# Fitting a nanobody to a bacterial gamma-glutamylcyclotransferase

This site on an alphaproteobacterial gamma-glutamylcyclotransferase poses a problem of mixed chemistry. Its helices and loops set nonpolar side chains among charged ones, so a binder must cover hydrophobic surface without stranding polar groups that would otherwise contact water. All structures and binding effects described here are computed and await experimental testing.

Target sequence: MSGAEQFLFACGSFQKEAVQERVFGHRLSGKPDALVGYRREPFVQPSTDASERVDGMVFRVTDADLAAADAYEPPNYRRSVVKTASGVLAWVYLRQI

Starting nanobody: QVQLVESGGGLVQAGGSLRLSCAASGNLSDVNLVGWYRQTPGSQRELVATITLNRAKNAGNTNYVDSVKGRFTISGDNAKNTVYLQMSSLKPEDTAVYYCNLLDIGYDYDTVYEYWGQGTQVTVSS

In silico complex, binder last:
């Protein structure tokens, strides 16, 4: 169970290789993907318009990578599992309250 | 606007220790990604150690390349806007110019500003 592959959806700074290297200590492997039924503005959140989408990347990550991402993200964000447009179950950081 | 000043380099015998400092001045956001790099003549800069500083959470995550693991420690002092690299058990192969690099992450978590210091020489004699 430990070391199992997990996925992270990102549409912001984690897409930058320089950020990946500093936060995770290595570059991430990712593919383009999207969150359908989500809107980006003013922050990533579910939309009442099912046709809206947020484009980004899905990255393969480890538990250590997720711990590093947790430390990086703002205190009012928590990660949740969502199904991406491609059908991948991925973590995404979403604003709380 | 942000300036980085490295200090603490010098000449040291093999097996010795040095502490590098990277002091940042100017207005920084809550999240800074700081890396120490090193470079020898004729080579590309290589990453040595990183620290993620998140002042809103008082958090810092660290990473090291394998060649320095267990010998070097990166740390931050948010009150002084300073990042340190404690180098122990130094070897002649650690001889290089050490550069501090800082990424200042905008509050949108999308905008990134990059800054480099001028570098500080570390020379390890055998």
């Amino acid at each position: 169970m430990s070391g199992a592959e997990q996925f992270l959806f990102a549409c912001g700074s984690f897409q930058k290789e320089a950020v990946q290297e500093r936060v995770f200590g290595h570059r991430l492997s990712g593919k383009p993907d999207a969150l359908v039924g989500y809107r980006r503005e003013p922050f990533v959140q579910p939309s009442t318009d099912a046709s809206e989408r947020v484009d980004g990347m899905v990255f393969r990550v480890t538990d250590a990578d997720l711990a590093a991402a947790d430390a990086y993200e703002p205190p009012n964000y928590r990660r949740s599992v969502v199904k991406t447009a491609s059908g991948v179950l991925a973590w995404v950081y979403l604003r709380q309250i | 606007q942000v300036q980085l000043v490295e200090s603490g380099g010098g000449l040291v015998q093999a097996g010795g220790s040095l502490r590098l400092s990277c002091a940042a001045s100017g207005n920084l956001s809550d999240v800074n990604l700081v890396g120490w790099y090193r470079q020898t003549p004729g080579s590309q800069r290589e990453l040595v150690a990183t620290i993620t500083l998140n002042r809103a959470k008082n958090a810092g995550n660290t990473n090291y390349v394998d060649s320095v693991k267990g010998r070097f420690t990166i740390s931050g002092d948010n009150a002084k806007n300073t990042v340190y690299l404690q180098m122990s058990s130094l070897k002649p192969e650690d001889t290089a110019v050490y550069y501090c690099n800082l990424l200042d992450i905008g509050y949108d978590y999308d905008t990134v500003y990059e800054y480099w210091g001028q570098g500080t020489q570390v020379t390890v004699s055998s």

Numbering runs sequentially along each chain, without antibody-specific conventions. Each round mutates the incumbent, the best nanobody so far, and is judged against it.

## 1. N101V/I105V/D110G

In the binder's CDR3, Asn101 hydrogen-bonds to and rests against target Arg22, Ile105 lies on target Tyr72, and Asp110 only grazes the surface. N101V/I105V/D110G is likely to be highly detrimental to binding, and the starting design stays.

No reliable complex is predicted. Valine cannot supply the side-chain hydrogen bond at 101, but the mutations' effects cannot be separated.

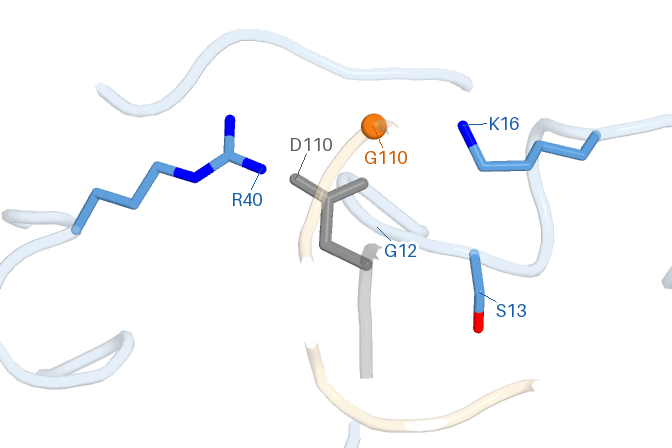
D110G, overlaid on the earlier pose near Gly12, Ser13, Lys16 and Arg40, with the old side chain gray, the new orange and target residues blue. These views use one predicted model apiece and draw its polar contacts as dashes; the text follows the consensus of the predictions, so the two can differ.

## 2. N54G/R55G/K57R

In CDR2, Asn54 hydrogen-bonds to the target backbone at Ala71 and Tyr72. Lys57 does so at Asp70 and Glu73 while touching Pro75, and Arg55 has no lasting contact. Against the incumbent, N54G/R55G/K57R loses heavily on predicted affinity.

Its placement is uncertain. Removing the amide and adding adjacent glycines could loosen the loop, though no single mutation can be blamed.

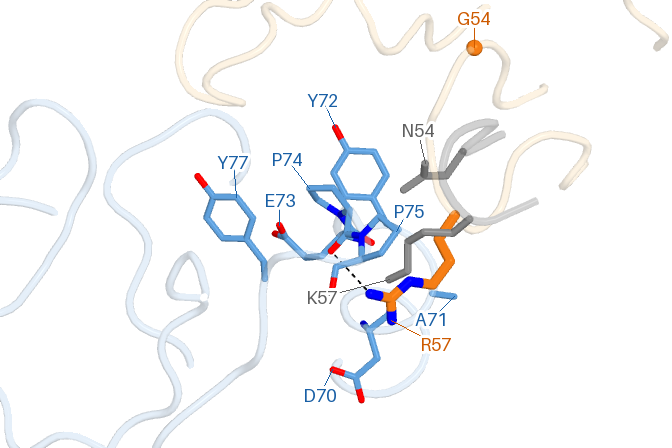
K57R and N54G beside target residues Asp70 to Pro75.

## 3. I105H

Binder Ile105 presents a branched hydrocarbon to the ring of target Tyr72. If I105H were made, binding would probably be severely compromised.

The model finds no convincing arrangement. A flat, polar imidazole may be a poor match for the space that isoleucine fills.

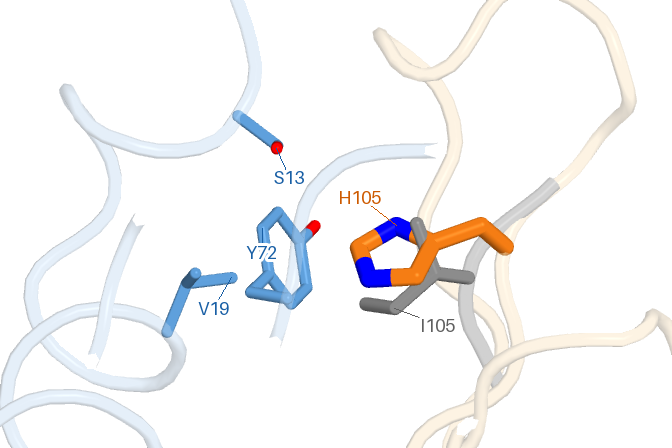
I105H with target Ser13, Val19 and Tyr72.

## 4. T52I

Thr52 of CDR2 only brushes target Arg22, Val23 and Tyr72. T52I is likely to benefit binding, and becomes the incumbent.

Ile52 packs against target Val23, Ala68, Ala71 and Tyr72. It keeps threonine's branching while exchanging the hydroxyl for more hydrocarbon, which plausibly fills an underused nonpolar patch.

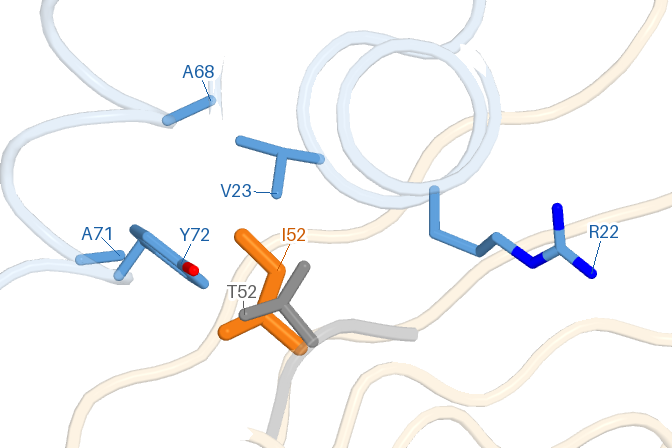
T52I among target Arg22, Val23, Ala68, Ala71 and Tyr72.

## 5. T50H

Thr50, also in CDR2, touches target Arg22 and hydrogen-bonds to its backbone. The T50H variant loses to the incumbent on predicted affinity.

His50 preserves these interactions, but binder Tyr37 loses its hydrogen bond and packing with Arg22, and binder Ala59 leaves target Ala71. The larger ring apparently keeps its own contacts at its neighbours' expense.

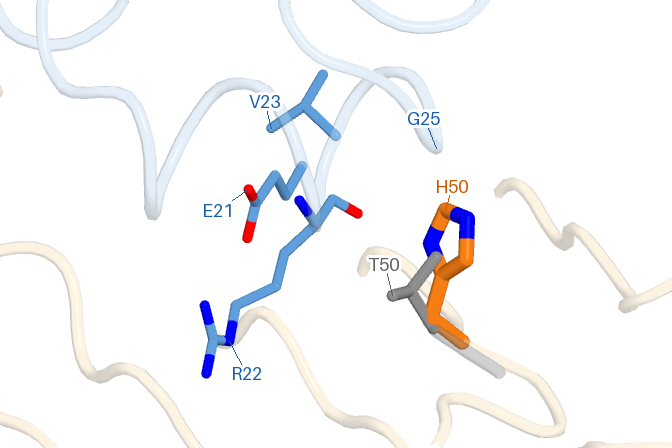
T50H near target Glu21, Arg22, Val23 and Gly25.

## 6. N101S

Binder Asn101 hydrogen-bonds to target Arg22. With N101S, binding would probably be improved, and the mutation is carried forward alongside T52I.

Ser101 keeps the bond with a smaller side chain. Binder Val112 gains contact with target Val19, while Ile52 loses Ala68. The compact hydroxyl may leave the surfaces more room to settle around the arginine.

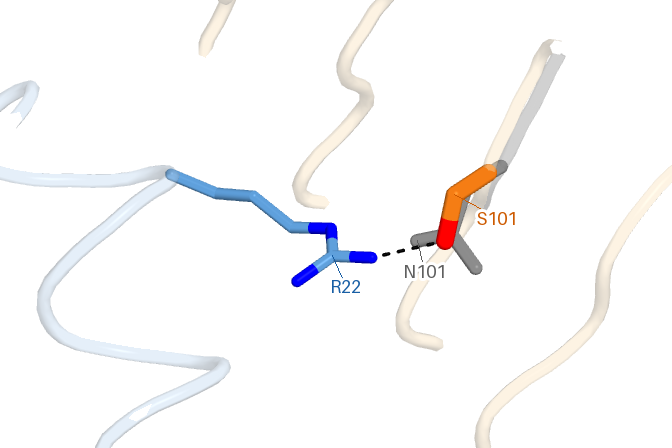
N101S beside target Arg22.

## 7. L33G

Leu33 of CDR1 contacts target Val19, Arg22, Val23 and Tyr72. Relative to the incumbent, L33G is likely to be very damaging to binding.

No dependable binding mode emerges. Deleting the side chain presumably leaves a gap where the target's two helical segments meet.

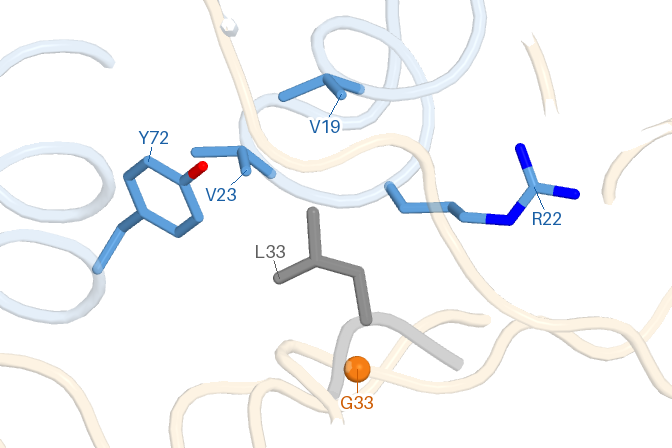
L33G, overlaid on the earlier pose with target Val19, Arg22, Val23 and Tyr72.

## 8. L33K

The same binder leucine, seated between target Val19, Arg22, Val23 and Tyr72, becomes lysine. The L33K variant falls far behind the incumbent on predicted affinity.

Again the complex cannot be modelled confidently. Lysine offers hydrocarbon, but would probably bring its positive charge into nonpolar surroundings close to Arg22.

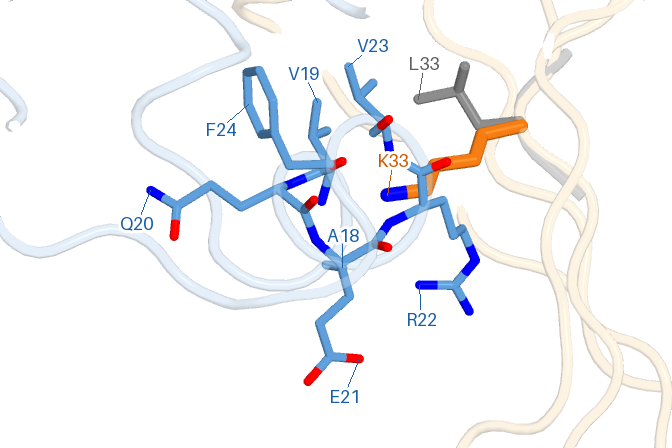
L33K, overlaid on the earlier pose beside target residues Ala18 to Phe24.

## 9. I52L

In the incumbent, binder Ile52 rests on target Val23 and Tyr72. If I52L were made, binding would probably be about the same, so isoleucine stays.

Leu52 keeps Tyr72 and exchanges Val23 for Ala71. The backbones of binder Leu33 and Ser101 gain hydrogen bonds to target Arg22, while framework Tyr37, Leu47 and Asn61 lose contacts with target Glu21, Gly25 and Ala68, respectively. Nonpolar bulk here seems to matter more than exact branching.

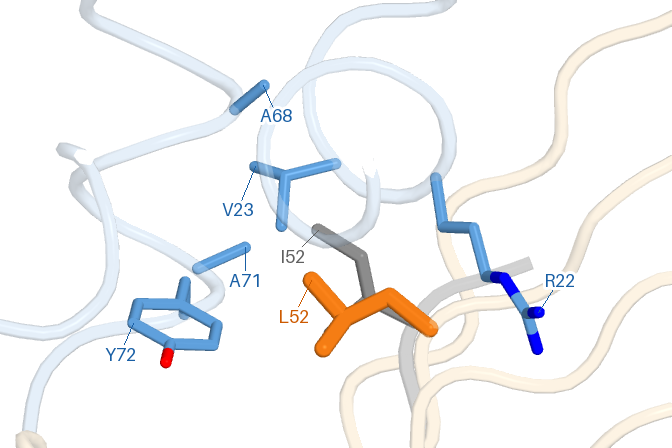
I52L with target Arg22, Val23, Ala68, Ala71 and Tyr72.

## 10. I52N

An amide now replaces the hydrocarbon that binder Ile52 lays against target Val23 and Tyr72. I52N is likely to be detrimental to binding, and is set aside.

Asn52 trades that packing for a hydrogen bond to the backbone of target Arg22. Binder Leu33, Ser101 and Lys57 also gain hydrogen bonds, but Asn54 loses its bonds to target Ala71 and Tyr72, and Leu47 leaves target Gly25. The new polar contacts apparently cannot repay these losses.

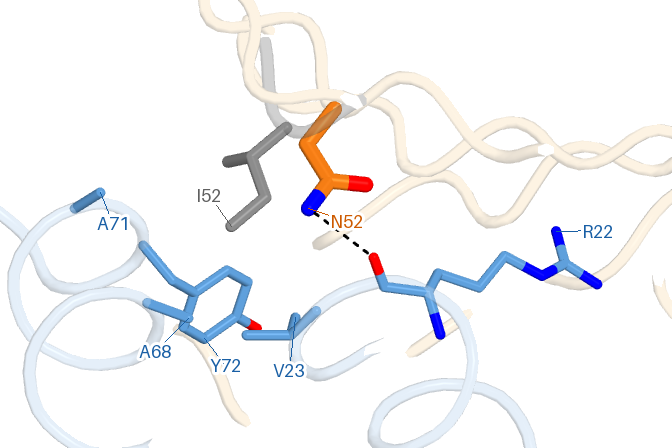
I52N with target Arg22, Val23, Ala68, Ala71 and Tyr72.

## 11. G35F

Gly35 of CDR1 makes only glancing contact with target Arg22. Against the incumbent, G35F loses by a wide margin on predicted affinity.

The prediction yields no trustworthy complex. The space beside glycine may be needed for the arginine, which a phenyl ring would crowd.

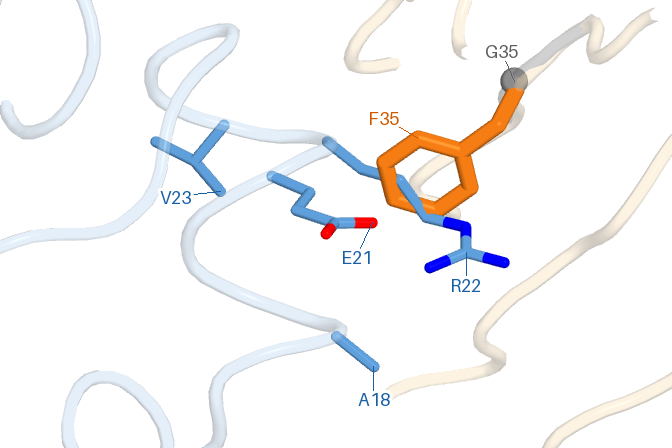
G35F, overlaid on the earlier pose near target Ala18, Glu21, Arg22 and Val23.

## 12. S101R

Binder Ser101 offers a small hydrogen-bonding partner to target Arg22. With S101R, binding would probably be badly compromised.

The variant cannot be placed with confidence. Asparagine and serine are both compact and neutral, whereas arginine would likely confront Arg22 with bulk and like charge.

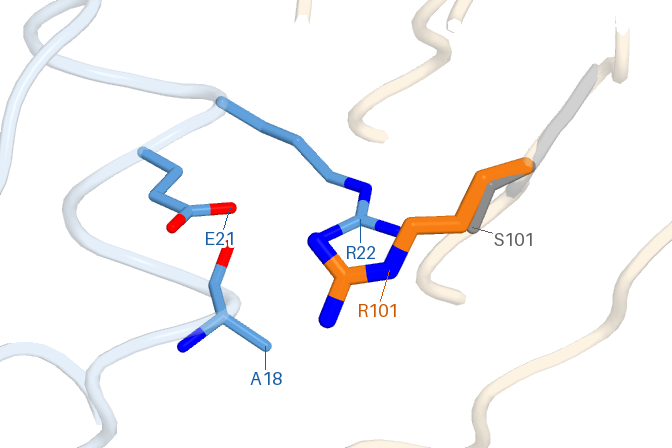
S101R, overlaid on the earlier pose near target Ala18, Glu21 and Arg22.

## 13. I105K

Binder Ile105 still packs against target Tyr72. Relative to the incumbent, I105K is likely to weaken binding.

Lys105 touches Tyr72 and reaches target Pro74. However, binder Tyr109 loses its backbone-to-backbone hydrogen bond with target Ser13 and its bond to the Tyr72 backbone, and Leu47 leaves target Gly25. Lysine's flexible stem may mimic isoleucine better than histidine does, yet still unsettle CDR3.

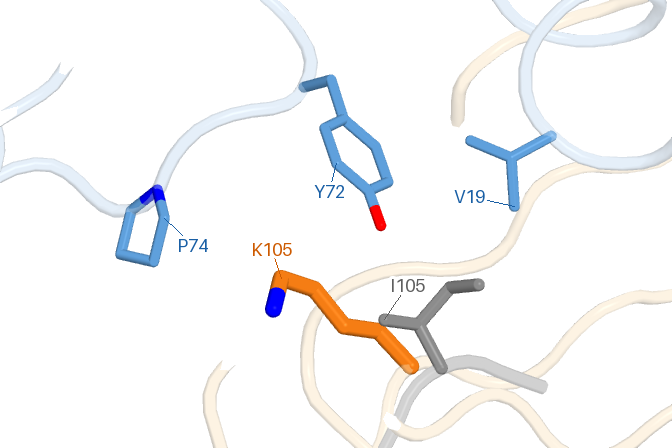
I105K with target Val19, Tyr72 and Pro74.

## 14. S29G/L33P/D110R

Binder Ser29 has no persistent contact, Leu33 touches target Val19, Arg22, Val23 and Tyr72, and Asp110 now forms a salt bridge with target Arg40. S29G/L33P/D110R wins on predicted affinity and becomes the incumbent.

Gly29 remains out of contact, and Pro33 keeps the leucine's partners except Val19. Unlike glycine or lysine, proline offers compact, uncharged packing, which may explain why it is tolerated. Arg110 bridges to target Glu41 and lies against Arg40 despite their like charges. Binder Thr50 loses its hydrogen bond to the Arg22 backbone. The gain cannot be assigned to any one mutation.

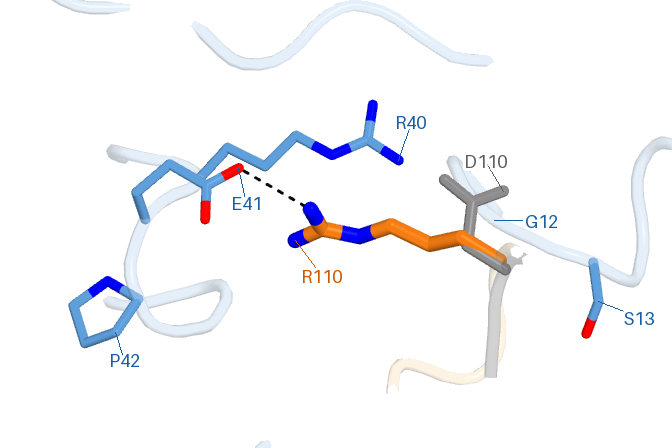
D110R near target Ser13, Arg40, Glu41 and Pro42.

## 15. I52T/R110D/E114D

Binder Ile52 contacts target Val23 and Tyr72, Arg110 pairs with target Glu41 beside Arg40, and Glu114 of CDR3 forms a salt bridge with target Arg22. If I52T/R110D/E114D were made, binding would probably be greatly impaired, so the incumbent stands.

No credible complex results. Threonine undoes the gain predicted in round 4, and the shorter Asp114 may not reach Arg22. Thr52 and Asp110 both occur in the starting design, so neither inherently prevents a modelled complex.

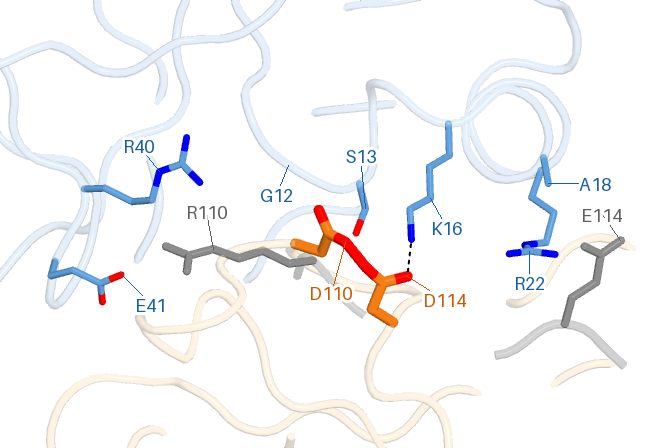
R110D and E114D with target residues including Arg22, Arg40 and Glu41.

## 16. V31D/Y109K/R110K

Val31 of CDR1 touches target Tyr72, and binder Arg110 pairs with target Glu41. Binder Tyr109 hydrogen-bonds to target Ser13 and the Tyr72 backbone while lying across Tyr72, Glu73 and Pro74. V31D/Y109K/R110K is likely to be strongly detrimental to binding, and is not kept.

Its position on the target is unresolved. Replacing valine and tyrosine with charged residues plausibly spoils the packing around Tyr72, although the individual effects are unknown.

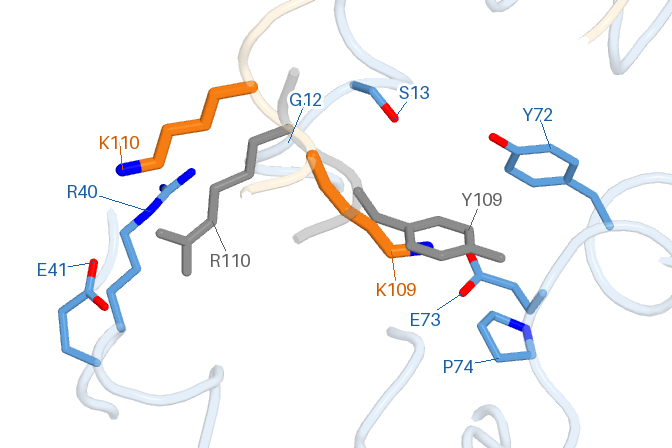
Y109K and R110K near target Ser13, Arg40, Glu41, Tyr72 and Pro74.

## What the target asks of a binder

The best design comes from round 14 and carries S29G/L33P/T52I/N101S/D110R. It has a confidently modelled interface and is predicted to bind far better than the starting nanobody.

Final sequence: QVQLVESGGGLVQAGGSLRLSCAASGNLGDVNPVGWYRQTPGSQRELVATIILNRAKNAGNTNYVDSVKGRFTISGDNAKNTVYLQMSSLKPEDTAVYYCSLLDIGYDYRTVYEYWGQGTQVTVSS

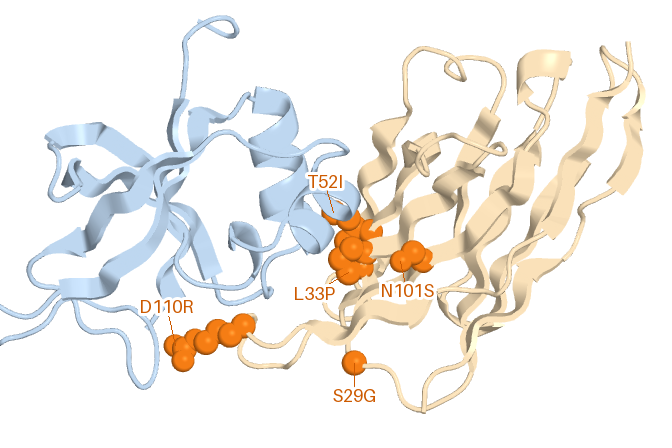
The final complex, with the target pale blue, the binder pale orange and side chains that differ from the start as orange spheres.

The predictions favor nonpolar cover for target Val23 and Tyr72: isoleucine or leucine at binder position 52, leucine or proline at 33 (the latter tested only in combination), and isoleucine at 105. Binder Val31 and Tyr109 complete the packing around Tyr72.

Around target Arg22, they favor space and suitable polar partners: glycine at binder position 35, threonine at 50 and serine at 101, with Tyr37 hydrogen-bonding and Glu114 supplying opposite charge. Binder Asn54 and Lys57 hold the target backbone from Asp70 to Glu73, and Arg110 reaches target Glu41, though the individual value of these contacts is untested.

The changes to avoid, by these predictions, are added bulk or positive charge beside target Arg22, an empty side-chain position at binder residue 33, and polar or charged replacements for the hydrocarbons that cover target Tyr72.